# A nanobody against Vav-3, side chain by side chain

The surface of Vav-3 covered by this nanobody was made of short stretches of helix and their neighbouring loops, where exposed hydrophobic side chains lay among charged and polar ones. Every effect on binding described here was predicted by computer, as was every structure, and none was measured.

Target sequence: GSSGSSGMEPWKQCAQWLIHCKVLPTNHRVTWDSAQVFDLAQTLRDGVLLCQLLNNLRAHSINLKEINLRPQMSQFLCLKNIRTFLTACCETFGMRKSELFEAFDLFDVRDFGKVIETLSRLSRTPIALATGIRPFPSGPSSG

Starting nanobody: DVQLQASGGGSVQAGGSLRLSCVASQNISSFFVMGWYRQVPGSQRERVALILRDEIIYAGSVEGRFTISRDNAKNSIYLQMNNLKPEDSAVYYCRALRKKTYWGQGTQVTVSS

Predicted structure:
């Protein structure tokens, strides 16, 4: 908006969008006053919630039988989940590779800003908009 | 702004050891990610070892040979590199993340066969 107060940080807006998509509960720890951006990064880091997000936006986007729902001890399984998410963003949601983060942007927290940008662009895809859930911004300010 | 100063590189024979140090200009307890990357000319920087809050991860090629550690009192992280191989030769950069990523200047490691 045009108010004089500072807007909500993009990662907090992303967290709210994930709540509206029913990926996170309304009282999830990333909504607490003590939460930091790294808490959201860790929440998404194993790729499971990202895959579930796509199914919440359009049923059957990801075959959950083919991902590991508890990959927490395995770097390989987490990366596989993340890459499954990224592939579906392109193949099902129509995003271009240039709009996507790379797996290590999330898993190594190499560039979590890129992850937020990808999710913001995902929220504006025709499929996501058809859910009626309001997208969130993370791009350059419109001035 | 945060300054990172990497040191400890040098030349060593294969099988040898080196210890890299990276000193931050500010308290490192506030960083969510700290670690080491390396780069050979013509390639992208690759992850060697990271500390992500409570978790340490290594590249597969160095696991078992390299050990990352941190010392909050000295605002430093370290990379102990044992059983060095010629393919470990690279410029090693330390990295720290708070609200943005900071990089050190790099320190050259050269391992001769």
């Amino acid at each position: 908006g045009s108010s004089g107060s500072s807007g909500m940080e993009p990662w907090k807006q992303c967290a709210q969008w994930l709540i509206h998509c029913k990926v996170l509960p309304t009282n999830h720890r990333v909504t607490w006053d003590s939460a930091q951006v790294f808490d959201l990064a860790q929440t998404l880091r194993d790729g499971v919630l990202l895959c579930q997000l796509l199914n919440n936006l359009r049923a059957h986007s990801i075959n959950l039988k083919e991902i590991n729902l508890r990959p927490q001890m395995s770097q390989f399984l987490c990366l596989k989940n993340i890459r499954t998410f990224l592939t579906a963003c392109c193949e099902t949601f129509g995003m271009r590779k240039s709009e996507l983060f790379e797996a290590f942007d999330l898993f190594d927290v190499r560039d979590f800003g890129k992850v937020i940008e990808t999710l913001s662009r995902l929220s504006r895809t025709p499929i996501a908009l058809a859910t009626g859930i309001r997208p969130f911004p993370s791009g350059p300010s419109s001035g | 702004d945060v300054q990172l100063q990497a040191s400890g590189g040098g030349s060593v024979q294969a099988g040898g050891s080196l210890r890299l140090s990276c000193v931050a200009s500010q308290n490192i307890s506030s960083f969510f990610v700290m670690g080491w990357y390396r780069q050979v000319p013509g390639s992208q920087r690759e992850r060697v070892a990271l500390i992500l809050r409570d978790e340490i991860i290594y590249a597969g090629s160095v696991e078992g040979r390299f050990t990352i550690s941190r010392d909050n009192a000295k605002n430093s992280i370290y990379l102990q590199m044992n059983n060095l191989k010629p393919e470990d030769s690279a410029v090693y950069y330390c990295r720290a993340l708070r609200k943005k990523t900071y990089w050190g200047q790099g320190t050259q490691v050269t391992v001769s066969s």

Residues are numbered sequentially along each chain, not by an antibody scheme. Substitutions were always in the nanobody, and each mutant was built on the running best and compared with it.

## CDR1 and CDR2 around the target's F38 and R45

The first mutant combined F32→L, L52→I and E55→D. F32 had rested on the target's Q36 and F38, L52 lay against its F38 and R45, and E55 formed a salt bridge with that same arginine. The predicted effect was strongly negative, and the starting design was kept. No reliable pose emerged, so the contacts could not explain the result.

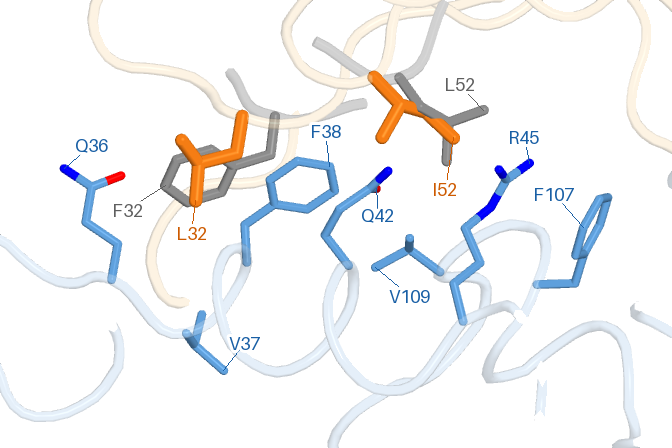
L52→I and F32→L near the target's Q36, F38 and R45, with old side chains in gray, new ones in orange and target residues in blue. Throughout, dashed lines are the polar contacts of just the one model drawn; the text follows the consensus of the predictions, so the two can differ.

Next, L52→I, at the contact with the target's F38 and R45, was paired with D54→G, at a position with no lasting contact. This mutant was predicted to strengthen binding greatly and became the running best. I52 lay against the target's R45, D108 and V109, while G54 stayed free of it. The binder's F32 gained V109 and its L97 gained F38, while F32 left Q36 and R53 left F38. Isoleucine branches closer to the backbone than leucine and may have reseated the hydrophobic contacts, though glycine's flexibility could also have contributed.

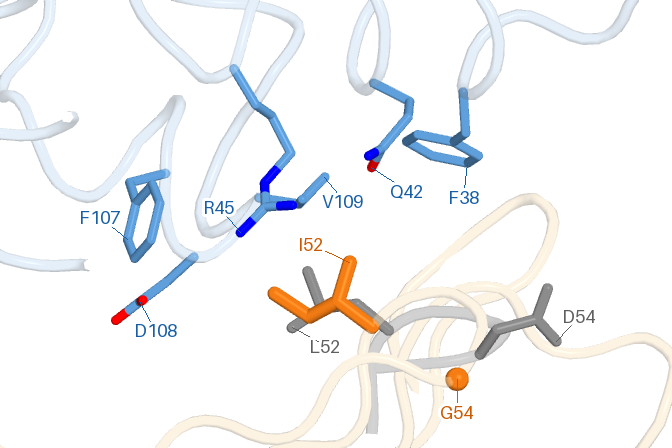
L52→I and D54→G beside the target's F38, R45, D108 and V109.

R53→N, I57→M and R95→M followed. R53 had paired with the target's D39 while sitting near the like charge of its R29. I57 leaned on the target's F107, and R95 in CDR3 hydrogen-bonded to the backbone of its D108 and V109. The trio was predicted to weaken binding severely and was dropped. There was no dependable pose, but methionine cannot supply arginine's hydrogen bonds, making position 95 one suspect.

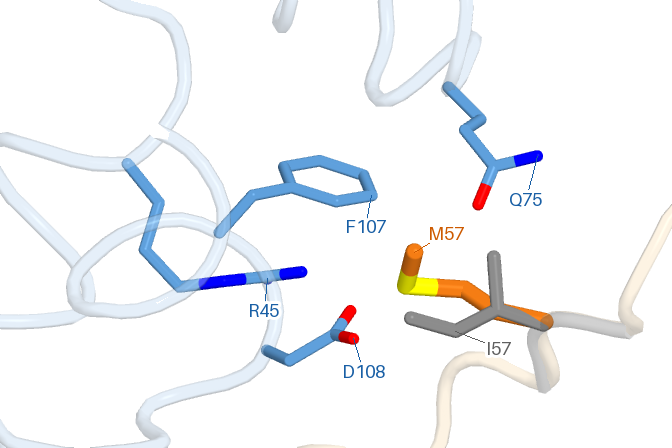
I57→M near the target's Q75 and F107, laid onto the earlier design's pose.

Another mutant carried V33→I, L50→G and R53→M. V33 had touched the target's V109, L50 covered its D108, and R53 still lay between its D39 and R29. The predicted effect was heavily negative, leaving the running best unchanged. The complex could not be modelled with confidence. Glycine may have left a hollow over D108, or the larger isoleucine may have crowded V109.

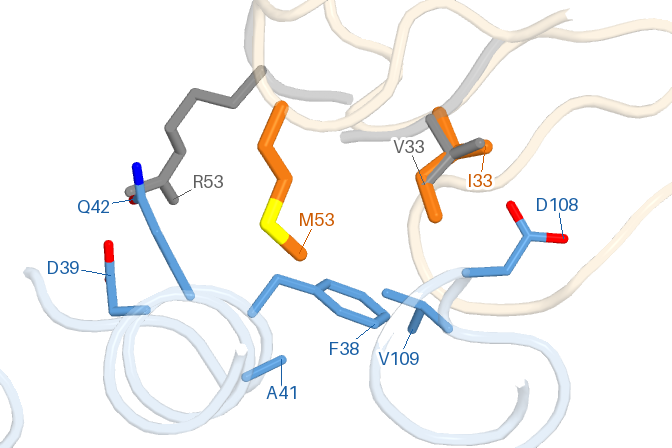
R53→M and V33→I near the target's F38, D39 and V109.

R53→A then removed the arginine facing the target's D39 and R29, while T101→N changed a CDR3 residue with no steady partner. The pair was predicted to strengthen binding, and both were carried forward. A53 only grazed the target's Q42, and N101 hydrogen-bonded to the backbone of its R110. The salt bridge to D39 was evidently dispensable. Relief from repulsion by R29, the new hydrogen bond, or both could account for the gain.

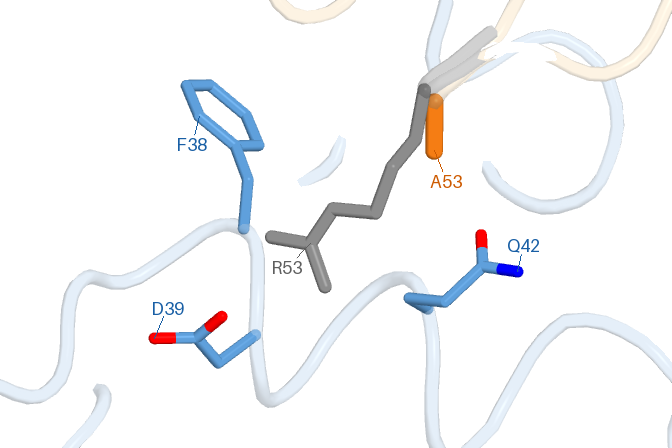
R53→A beside the target's F38, D39 and Q42.

## The flank at the target's F107 and Q75

Prolines came next, as I57→P and R98→P. I57 had rested on the target's F107, whereas R98 merely brushed its F38. The predicted effect was negative, and neither was kept. P98 still brushed F38, but P57 lost F107 and only skimmed the target's Q75. Losing that hydrophobic contact was a plausible cause, as was proline's constraint on the backbone at either site.

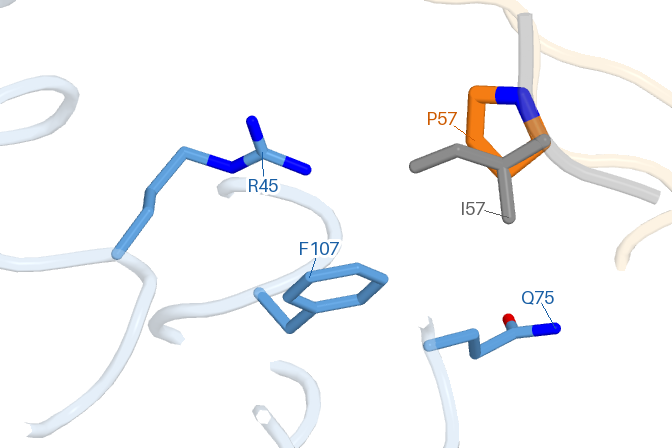
I57→P near the target's R45, Q75 and F107.

I57→L and L97→I exchanged isomers at two contacts, the first with the target's F107 and the second with its F38 and V109. The mutant was predicted to weaken binding sharply and was set aside, with no trustworthy pose. Since neither size nor charge had changed, branching probably mattered at one or both sites.

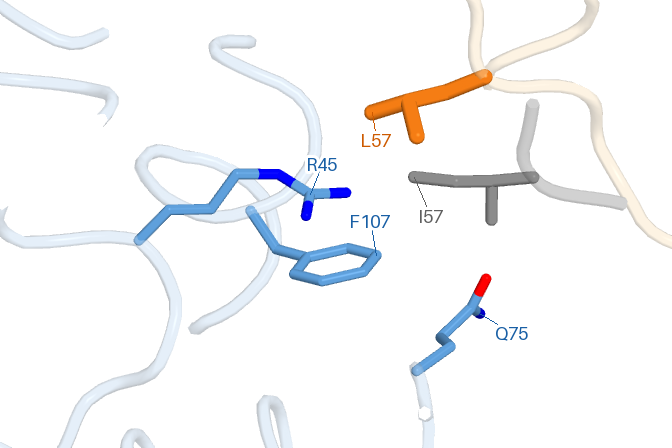
I57→L beside the target's R45, Q75 and F107.

The following mutant held F32→L, I52→P and Y58→M. F32 had by then settled against the target's F38, Q42 and V109, I52 lay on its R45 and D108, and Y58 made a backbone hydrogen bond to its Q75. A large weakening of binding was predicted, so the running best stood. No convincing pose was found. The missing aromatic ring at 32 or a proline distorting CDR2 might have been responsible.

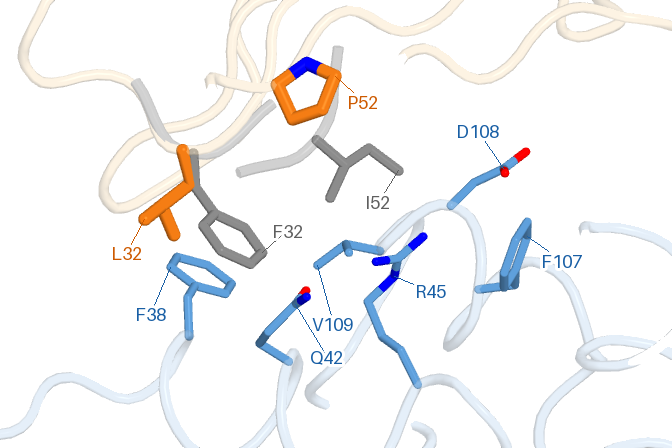
F32→L and I52→P among the target's F38, R45 and V109, laid onto the earlier design's pose.

I52→E, A53→L and R95→F were tried together. I52 had bordered the target's R45 and D108, A53 scarcely reached its Q42, and R95 held the backbone of its D108 and V109. The predicted effect was strongly negative, and the mutant was discarded without a credible pose. Glutamate might have been repelled by D108 despite the nearby R45, and phenylalanine offered the target's backbone no hydrogen-bond donor.

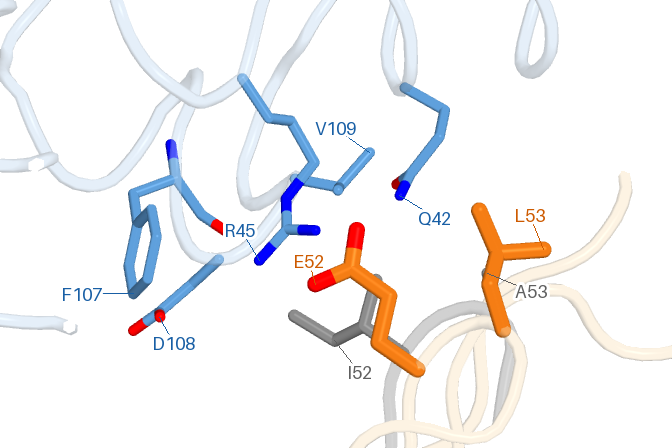
I52→E and A53→L near the target's Q42, R45 and D108, laid onto the earlier design's pose.

F32→L returned with Y58→L, altering the residue set against the target's F38, Q42 and V109 and the one with a backbone bond to its Q75. Predicted binding weakened greatly, and the pair was not retained. The pose was too uncertain to read. A smaller side chain at 32 may have filled its site poorly, although Y58's ring could also have supported the nanobody's own structure.

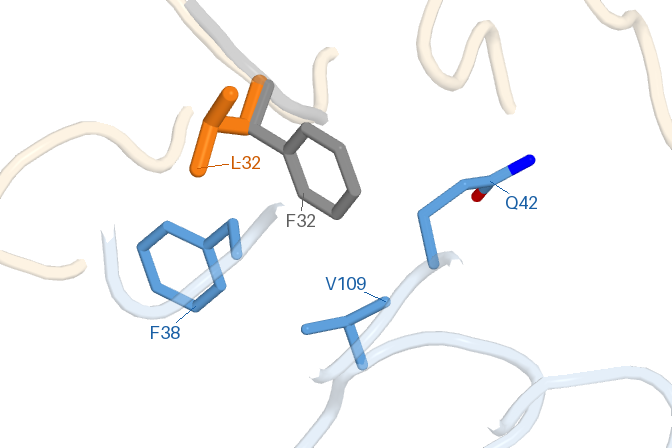
F32→L beside the target's F38, Q42 and V109, laid onto the earlier design's pose.

## CDR2 and CDR3 from the target's Q42 to V109

G54→D, E55→D and I57→V all fell in CDR2. G54 had no stable contact, E55 now rested on the target's M73 without its original salt bridge, and I57 touched the target's F107. The predicted effect was positive, and this mutant became the running best. D55 kept M73, formed a salt bridge with the target's R45 and hydrogen-bonded to its Q42. V57 stayed on F107, and the restored D54 made no steady contact. The shorter acid probably placed its charge better, while valine preserved isoleucine's branching next to the backbone, but their contributions were not separated.

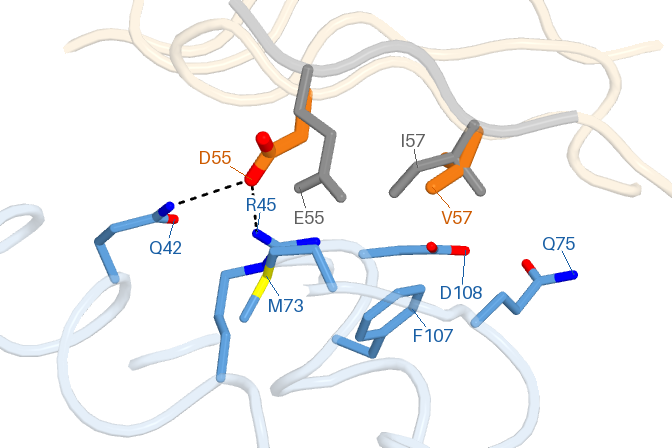
E55→D and I57→V among the target's Q42, R45, M73 and F107.

I52→Q and R95→L changed the residue lying on the target's R45 and D108 and the one bonded to its D108 and V109 backbone. Together they were predicted to weaken binding markedly and were rejected. No reliable pose resulted, but a polar group at a packing site and a hydrocarbon at a hydrogen-bonding site were both plausible mismatches.

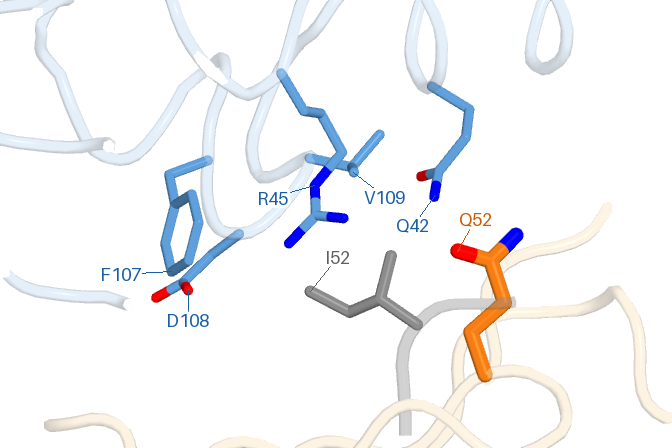
I52→Q near the target's R45 and D108, laid onto the earlier design's pose.

F32→Y added a hydroxyl to the ring touching the target's F38, Q42 and V109, and R95→K replaced the donor to its D108 and V109 backbone. The predicted effect was negative, so the running best remained. Y32 kept F38 and V109 and hydrogen-bonded to Q42, while the binder's D55 lost its own bond to Q42. K95 made only glancing contact with the target's V109 and R110. Tyrosine seemed merely to trade one hydrogen bond for another, and lysine's charge apparently could not stand in for arginine's broad, flat array of donors.

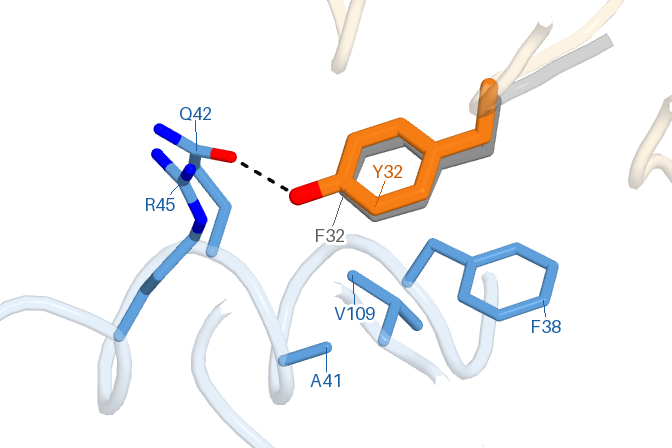
F32→Y beside the target's F38, Q42 and V109.

Then came L50→V, I52→L and D55→S. L50 had covered the target's D108, I52 met its R45 and D108, and D55 engaged its Q42, R45 and M73. The predicted effect was strongly negative, and none was adopted. The pose could not be trusted, though serine lacked the charge to pair with R45, and the other two substitutions may have loosened the packing over D108.

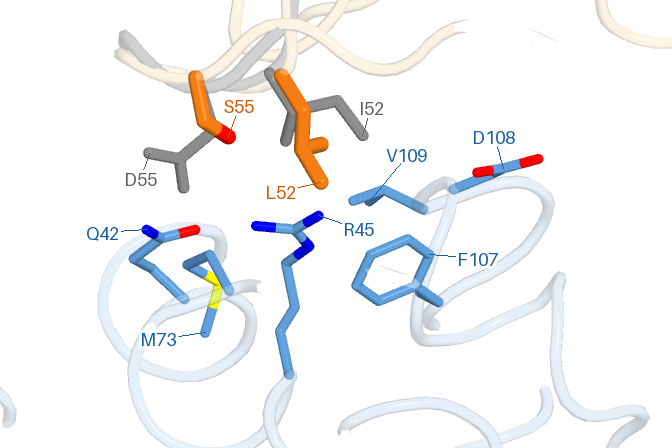
I52→L and D55→S near the target's Q42, R45, M73 and D108, laid onto the earlier design's pose.

F32→L was also combined with R95→N, replacing the ring on the target's F38, Q42 and V109 and the arginine bonded to its D108 and V109 backbone. This mutant was predicted to weaken binding greatly, gave no dependable pose and was dropped. Asparagine can donate hydrogen bonds but was probably too short to reach, and leucine may again have underfilled the site at 32.

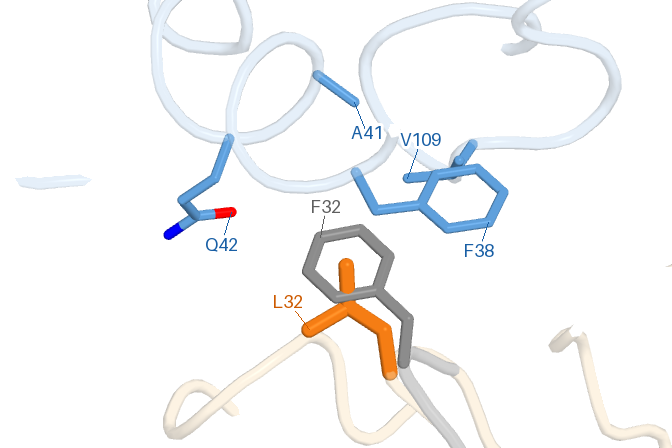
F32→L near the target's F38, Q42 and V109, laid onto the earlier design's pose.

## The interface as a whole

The best design overall carried L52→I, R53→A, E55→D, I57→V and T101→N. It was predicted to bind far more strongly than the starting nanobody, with a confidently modelled interface, although N101's hydrogen bond was no longer among its steady contacts.

Final nanobody: DVQLQASGGGSVQAGGSLRLSCVASQNISSFFVMGWYRQVPGSQRERVALIIADDIVYAGSVEGRFTISRDNAKNSIYLQMNNLKPEDSAVYYCRALRKKNYWGQGTQVTVSS

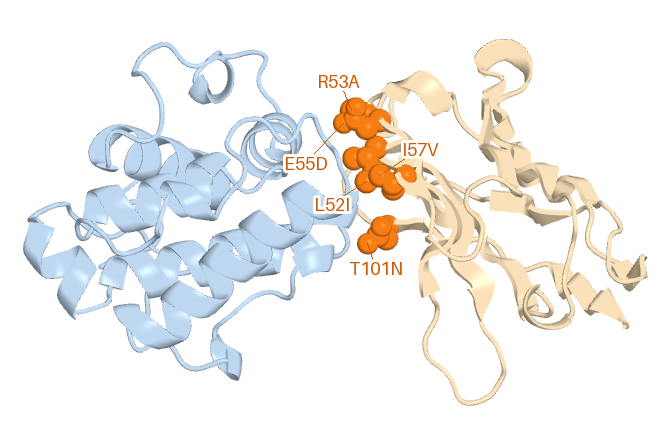
The whole final complex, with Vav-3 in pale blue, the nanobody in pale orange and side chains that differ from the start as orange spheres.

The predictions favored a hydrophobic cluster over the target's F38 and V109, built from the binder's F32, V33 and L97. Beside it, they favored L50 over the target's D108, I52 between its R45 and D108, and valine or isoleucine at 57 against its F107. The polar anchors were the binder's R95, bonded to the backbone of D108 and V109, and a short acid at 55 facing R45 and Q42. Framework R47, never varied, paired with the target's D108 and hydrogen-bonded to its Q75. Alanine sufficed at 53.

The predictions disfavored every mutant that replaced R95, even with lysine, or altered F32. The same held for those that shrank L50, put proline or a polar residue at 52, or put methionine, leucine or proline at 57. Because these substitutions always came with others, they are best read as patterns to avoid, with their individual costs unknown.